# Tuning a minibinder against an ACT domain-containing protein

Our target was an ACT domain-containing protein from Rhodospirillales.

Target sequence: MSFEPWALVGLHASVRFTVVAEASPGLLPRLLEPFARRDLTPDSFESVRQGADLRVEIFMHAMPAEVVHLVEGNLRQVVGVRSLVRRQEITGSVRRRAA

Starting binder: MKVKAKMDGERADKVAKTKSGELLYIRFELESPNTLDVLISKDPDNFDEVDRFIQITEGENEPFEDPEVEIKED

Computed backbone of the complex, before any changes:
């Protein structure tokens, strides 16, 4: 039910995902699928080759805050992903859920 | 601005001054071992409702001991 201590429904987040994954032809489409499935279009998507890996940065200036953890989970499950860092920011009145 | 803290257990508190001289009260809280909340308030006595909220999630086994975060100034 509620594993989130903050009231996020109705809020939007600025989110950056930084992914390091084993390079393969299908990697980039698989990283985009969780966004496309939710009718979300990243504002930027950058990929840089680092040896056998790709470093991919995906940025949304505003996505529904309540779905960020779902997208993160989908990204972590993509074959070849070695690491994922998420940074999100919400501006406005962000309140703790009542205990 | 970049704000760096040293965690004391699951929390660290910092005060930072913007270029315009405004004070920001910043609290770093571990929500879990791999999830760091950064709470930014203009009221040092209120971190239950904040003006800006940053959350950083890294790999499950990478604890936040000396966090550093960039906070955009208005």
């Amino acid at each position: 039910m509620s594993f989130e201590p903050w009231a996020l429904v109705g809020l939007h987040a600025s989110v950056r995902f930084t992914v390091v994954a084993e390079a393969s032809p299908g990697l980039l489409p698989r990283l985009l699928e969780p966004f496309a499935r939710r009718d979300l279009t990243p504002d930027s998507f950058e990929s840089v080759r680092q040896g056998a890996d790709l470093r991919v940065e995906i940025f949304m200036h505003a996505m529904p805050a309540e779905v960020v953890h779902l997208v993160e989970g989908n990204l972590r499950q993509v074959v070849g992903v070695r690491s994922l860092v998420r940074r999100q920011e919400i501006t406005g009145s962000v309140r703790r859920r009542a205990a | 601005m970049k704000v760096k803290a040293k965690m004391d257990g699951e929390r660290a508190d910092k005060v930072a001054k913007t270029k315009s001289g405004e004070l920001l009260y910043i609290r770093f809280e571990l929500e879990s071992p791999n999830t760091l909340d950064v709470l930014i308030s203009k009221d040092p006595d209120n971190f239950d409702e904040v003006d800006r909220f940053i959350q950083i999630t890294e790999g499950e086994n990478e604890p936040f001991e000396d966090p550093e975060v960039e906070i955009k100034e208005d």

However believable they seem, the structures and binding effects here were computed, not measured.

## The binder's fifth strand

The first mutant put arginine in place of Gln55, on the binder's fifth strand, and was predicted to impair binding. Arginine kept the backbone pairing and packing with target Gln88, but lost glutamine's hydrogen bond to target Arg86, probably an unwelcoming neighbour for another positive charge. Farther away, binder Asp48 lost its salt bridge to target Arg96.

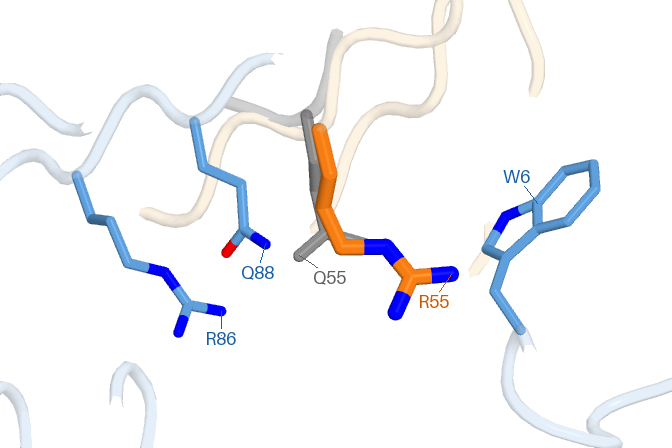
Arginine (orange) in place of Gln55 (gray), with target Trp6, Arg86 and Gln88 in blue. Throughout, dashed lines are the polar contacts of just the one model drawn; the description keeps to bonds found in a majority of the models.

Methionine in place of Gln55 was also predicted to be harmful. The binder settled into a different pose, with methionine against target Leu11 and glutamine's old contacts gone. A neutral side chain that can hydrogen-bond apparently suited this spot better.

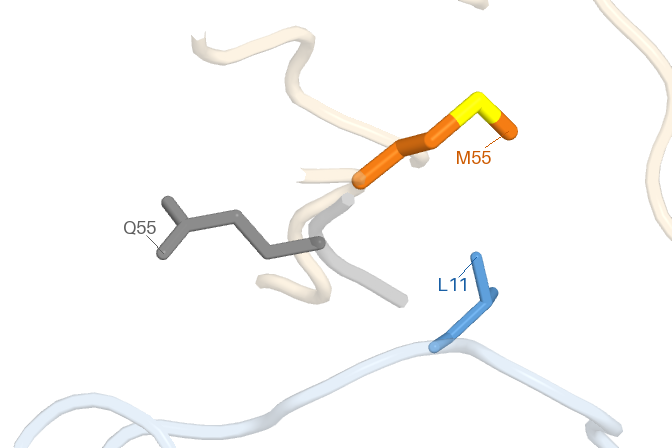
Methionine in place of Gln55 near target Leu11, with the old binder overlaid on the new pose.

Two residues back, glutamine in place of Phe53 was predicted to weaken binding. The ring had nestled among target Trp6, Ile90 and Val94. Glutamine kept the backbone bond to Ile90 but leaned on target Phe3 instead, presumably too polar for that hydrophobic cluster.

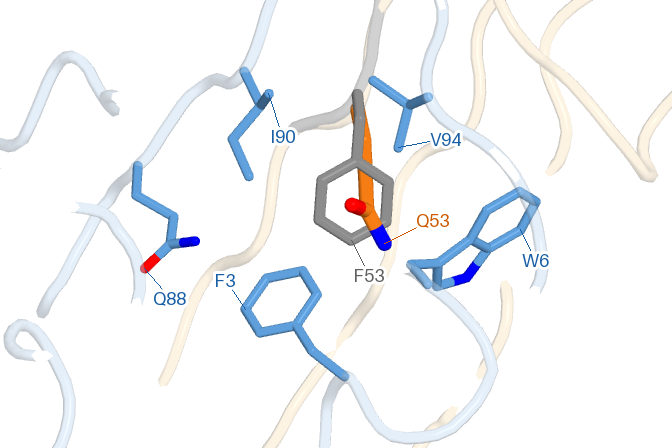
Glutamine in place of Phe53, with target Phe3, Trp6, Ile90 and Val94.

## Around target Trp6 and Glu89

On the fourth strand, asparagine in place of Asp37 was predicted to be helpful, and this mutant became the current lead. Aspartate had hydrogen-bonded to target Trp6, whereas the uncharged asparagine only grazed it. The contacts did not explain the gain.

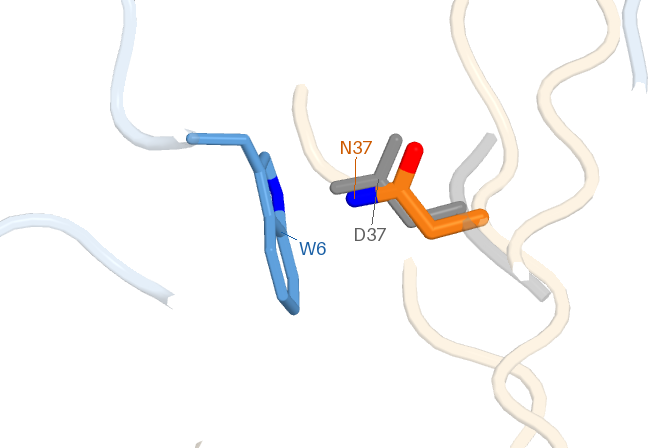
Asparagine in place of Asp37, beside target Trp6.

Building on that lead, the next mutant carried glutamate in place of Arg52 and phenylalanine in place of Ile54, both on the fifth strand, and was predicted to be very harmful. Arg52 had formed a salt bridge with target Glu89, and Ile54 had rested against target Arg87 and Glu89. Now no reliable pose emerged. Charge repulsion was a plausible cause, though the two mutations were not separated.

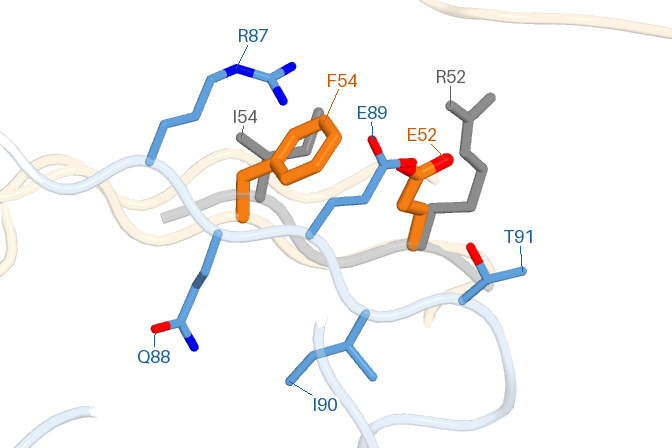
Glutamate in place of Arg52 and phenylalanine in place of Ile54, overlaid on the earlier pose along target Arg87 to Thr91.

Serine in place of Glu31, together with arginine in place of Leu39, was predicted to impair binding severely. From the third strand, Glu31 had touched target Pro5; from the fourth, Leu39 had lain against target Trp6. The mutant could not be placed with confidence. Trading a hydrophobic contact for a charge may have been costly, but the serine could also have contributed.

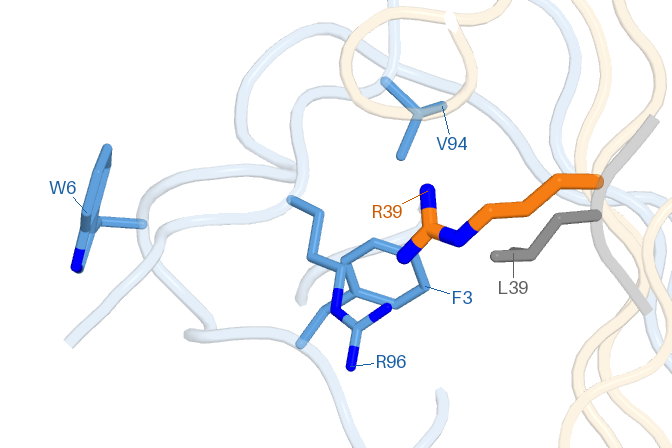
Arginine in place of Leu39, with target Phe3, Trp6, Val94 and Arg96.

## Target Ile90 and the chain ends

Back on the fifth strand, valine in place of Phe53 was predicted to be harmful. It still touched target Trp6 and Val94 and paired with the backbone of target Ile90, but, like glutamine, no longer packed against Ile90. The position seemed to need reach as well as hydrophobicity.

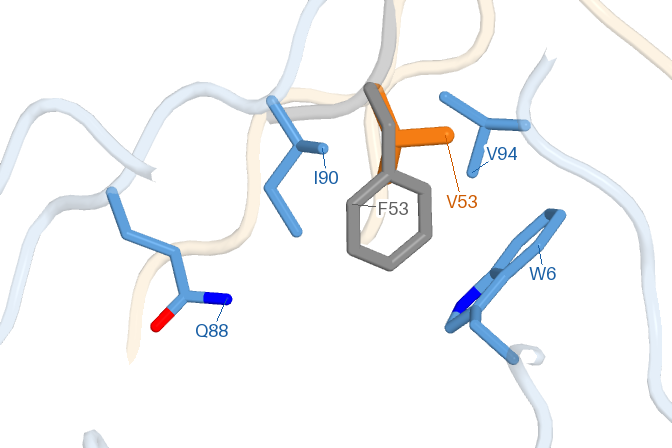
Valine in place of Phe53, with target Trp6, Ile90 and Val94.

In the loop before that strand, lysine in place of Val50 brought a large predicted loss of binding. Valine's backbone had hydrogen-bonded to that of target Val94, and the mutant had no dependable pose. Lysine can make the same backbone bond, so that contact alone did not account for the loss.

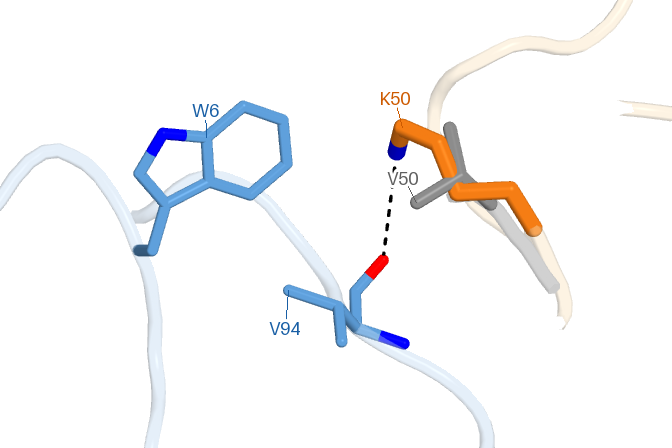
Lysine in place of Val50, near target Trp6 and Val94.

On the third strand, tyrosine in place of Glu29 plus methionine in place of Glu31 was predicted to do serious harm. Glu29's salt bridge to target Arg96 gave way to a hydrogen bond with target Trp6. Methionine merely brushed target Phe3, Glu4 and Pro5, and binder Phe47 lost its backbone hydrogen bond to Arg96. A looser hold on that arginine was a likely factor.

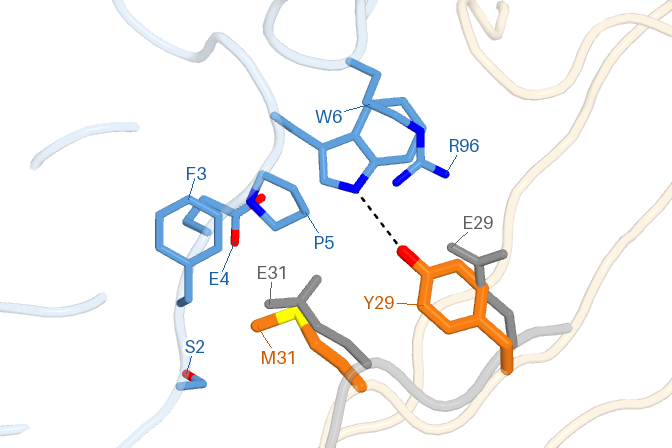
Tyrosine in place of Glu29 and methionine in place of Glu31, with target Ser2 to Trp6 and Arg96.

On its own, valine in place of Glu31 was predicted to be harmless but no better, so the current lead stayed. It removed a negative charge near target Glu4 but gave up the packing on target Pro5, effects that may have cancelled. This tolerance suggested, without proving, that the mutations at binder positions 39 and 29 had mattered more in the earlier pairs.

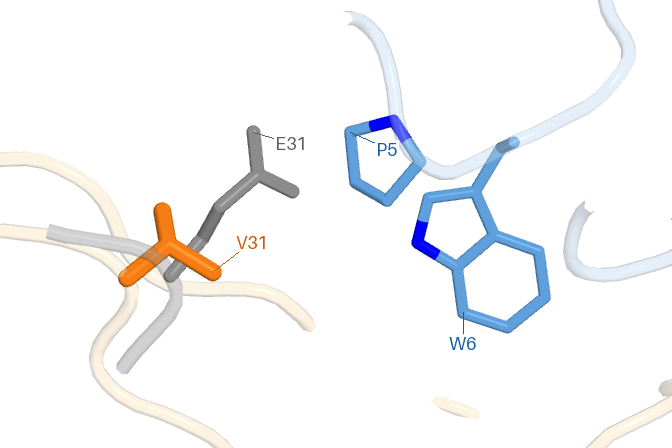
Valine in place of Glu31, near target Pro5 and Trp6.

## From target Arg76 to Glu89

Two loop mutations, glycine in place of Asp48 and phenylalanine in place of Glu60, were together predicted to leave binding about the same, and were not kept. Glycine retained the backbone bond to target Arg96 but lost the salt bridge. Where Glu60 had lacked a steady partner, phenylalanine lay against target Arg76 and Val81 through Leu84. Perhaps the new packing paid for the lost charge pair.

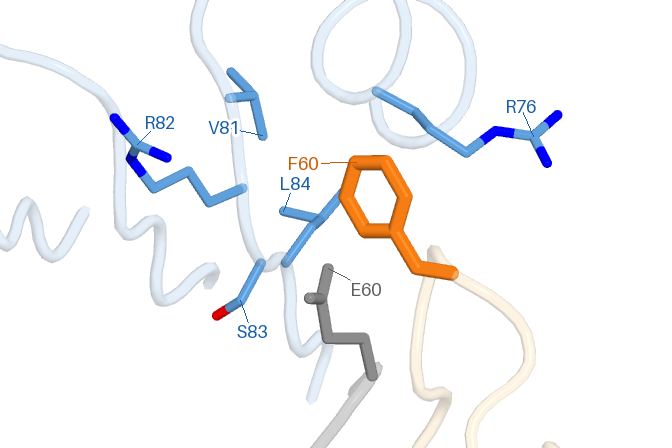
Phenylalanine in place of Glu60 by target Arg76 and Val81 to Leu84, with the old binder overlaid on the new pose.

Alanine in place of Ser32, with proline in place of Lys72, was predicted to improve binding, and both joined the current lead. Position 32, on the third strand, made no lasting target contact before or after. In the binder's terminal loop, proline packed against target Glu89, where lysine had held nothing steadily. Binder Arg52 also gained packing on Glu89, and binder Glu58 engaged target Arg76 and Val85. These additions may explain the gain, but neither mutation could be credited alone.

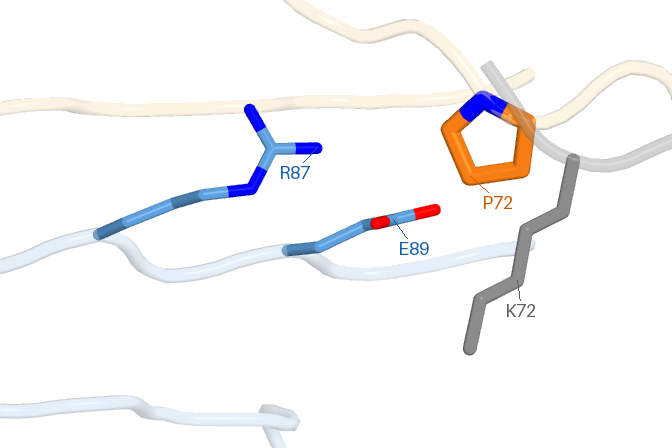
Proline in place of Lys72, with target Arg87 and Glu89.

Arginine in place of Ile54, in the middle of the fifth strand, was predicted to be highly harmful. Isoleucine had packed against target Arg87 and Glu89, and the mutant found no convincing pose. Neither had the earlier pair with phenylalanine here, hinting that a compact, branched side chain suited this stretch of strand.

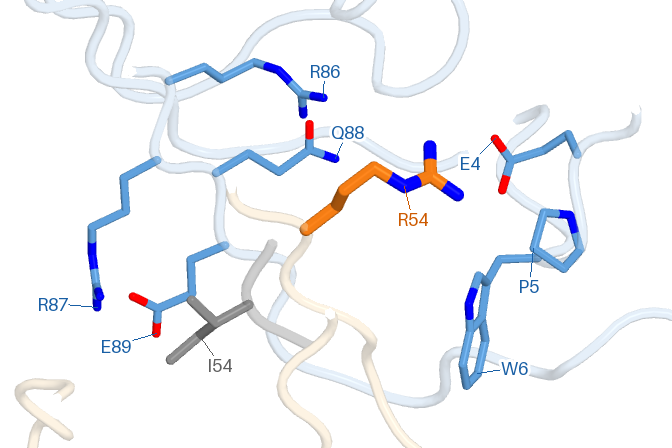
Arginine in place of Ile54, overlaid on the earlier pose beside target Arg86 to Glu89.

In the loop just past the strand, arginine in place of Glu58 was predicted to be helpful and was carried into the current lead. The backbone hydrogen bond to target Arg76 persisted, while packing on target Val85 disappeared. The new side chain gained no partner, so the reason remained unclear.

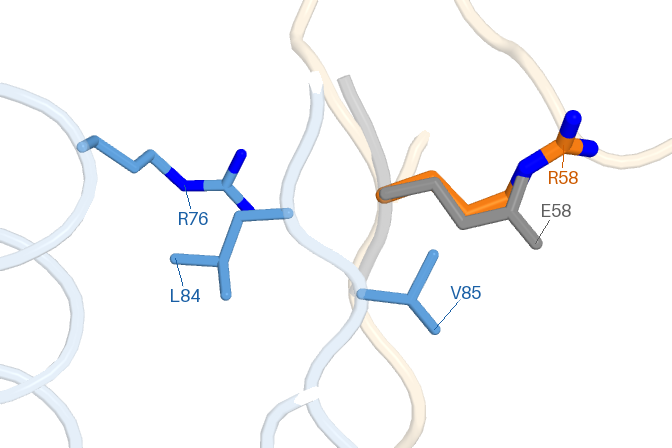
Arginine in place of Glu58, with target Arg76, Leu84 and Val85.

## Across the binder's sheet

With tryptophan in place of Leu30, on the third strand, binding was predicted to suffer greatly. Neither residue touched the target consistently. Yet binder Thr57 lost its hydrogen bonds to target Glu72 and Arg76 and bonded to target Arg86 instead, so the bulky ring may have acted indirectly, by disturbing the binder's fold.

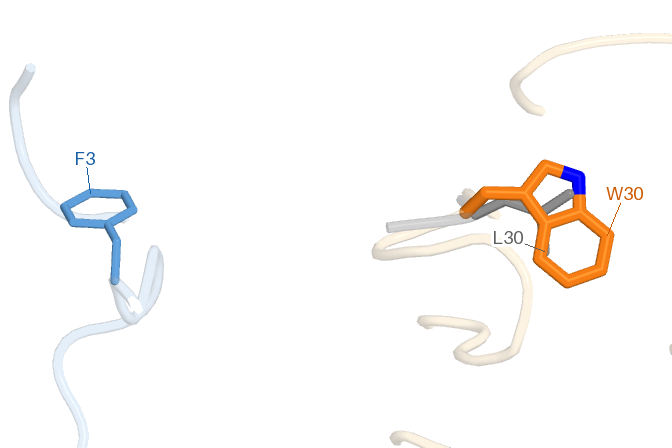
Tryptophan in place of Leu30, with target Phe3.

Histidine in place of Phe47, in a loop, combined with lysine in place of Gln55, was predicted to impair binding. Histidine lost Phe47's backbone hydrogen bond to target Arg96. Lysine kept the contacts with target Gln88 and gained a salt bridge to target Glu4 but, like the other replacements for Gln55, dropped the bond to target Arg86. Binder Thr57 again lost its bonds to target Glu72 and Arg76. Either mutation could have been responsible.

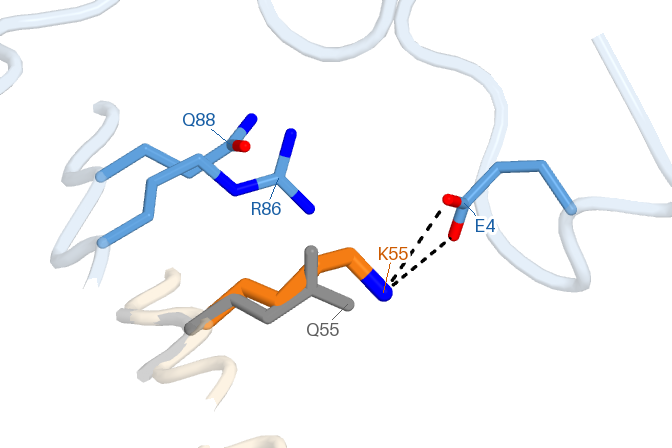
Lysine in place of Gln55, with target Glu4, Arg86 and Gln88.

## The whole interface

The best design carried alanine in place of Ser32, asparagine in place of Asp37, arginine in place of Glu58 and proline in place of Lys72. It was predicted to bind far better than the start, with a confidently modelled interface.

Final binder: MKVKAKMDGERADKVAKTKSGELLYIRFELEAPNTLNVLISKDPDNFDEVDRFIQITRGENEPFEDPEVEIPED

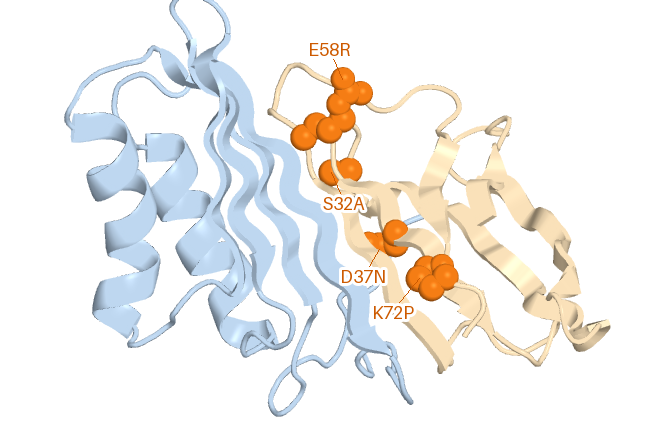
The final complex, with the target pale blue, the binder pale orange and the mutated side chains as orange spheres.

So what did this target want? The predictions favored a binder whose residues 48 to 57 paired, backbone to backbone, with target Arg86 to Arg96. Along that stretch they favored a large aromatic at 53 for target Trp6, Ile90 and Val94, a branched hydrophobe at 54, and a neutral hydrogen-bonding side chain at 55. The best design also kept binder Leu39 against target Trp6, binder Thr57 bonded to target Glu72 and Arg76, a positive charge at 52 for target Glu89, and acids at 29 and 48 for target Arg96.

The predicted gains lay around this core: asparagine at binder position 37, arginine at 58, and alanine at 32 together with proline at 72. The predictions argued against positive charges at 50, 54 or 55, a smaller or polar residue at 53, and a bulky ring at 30.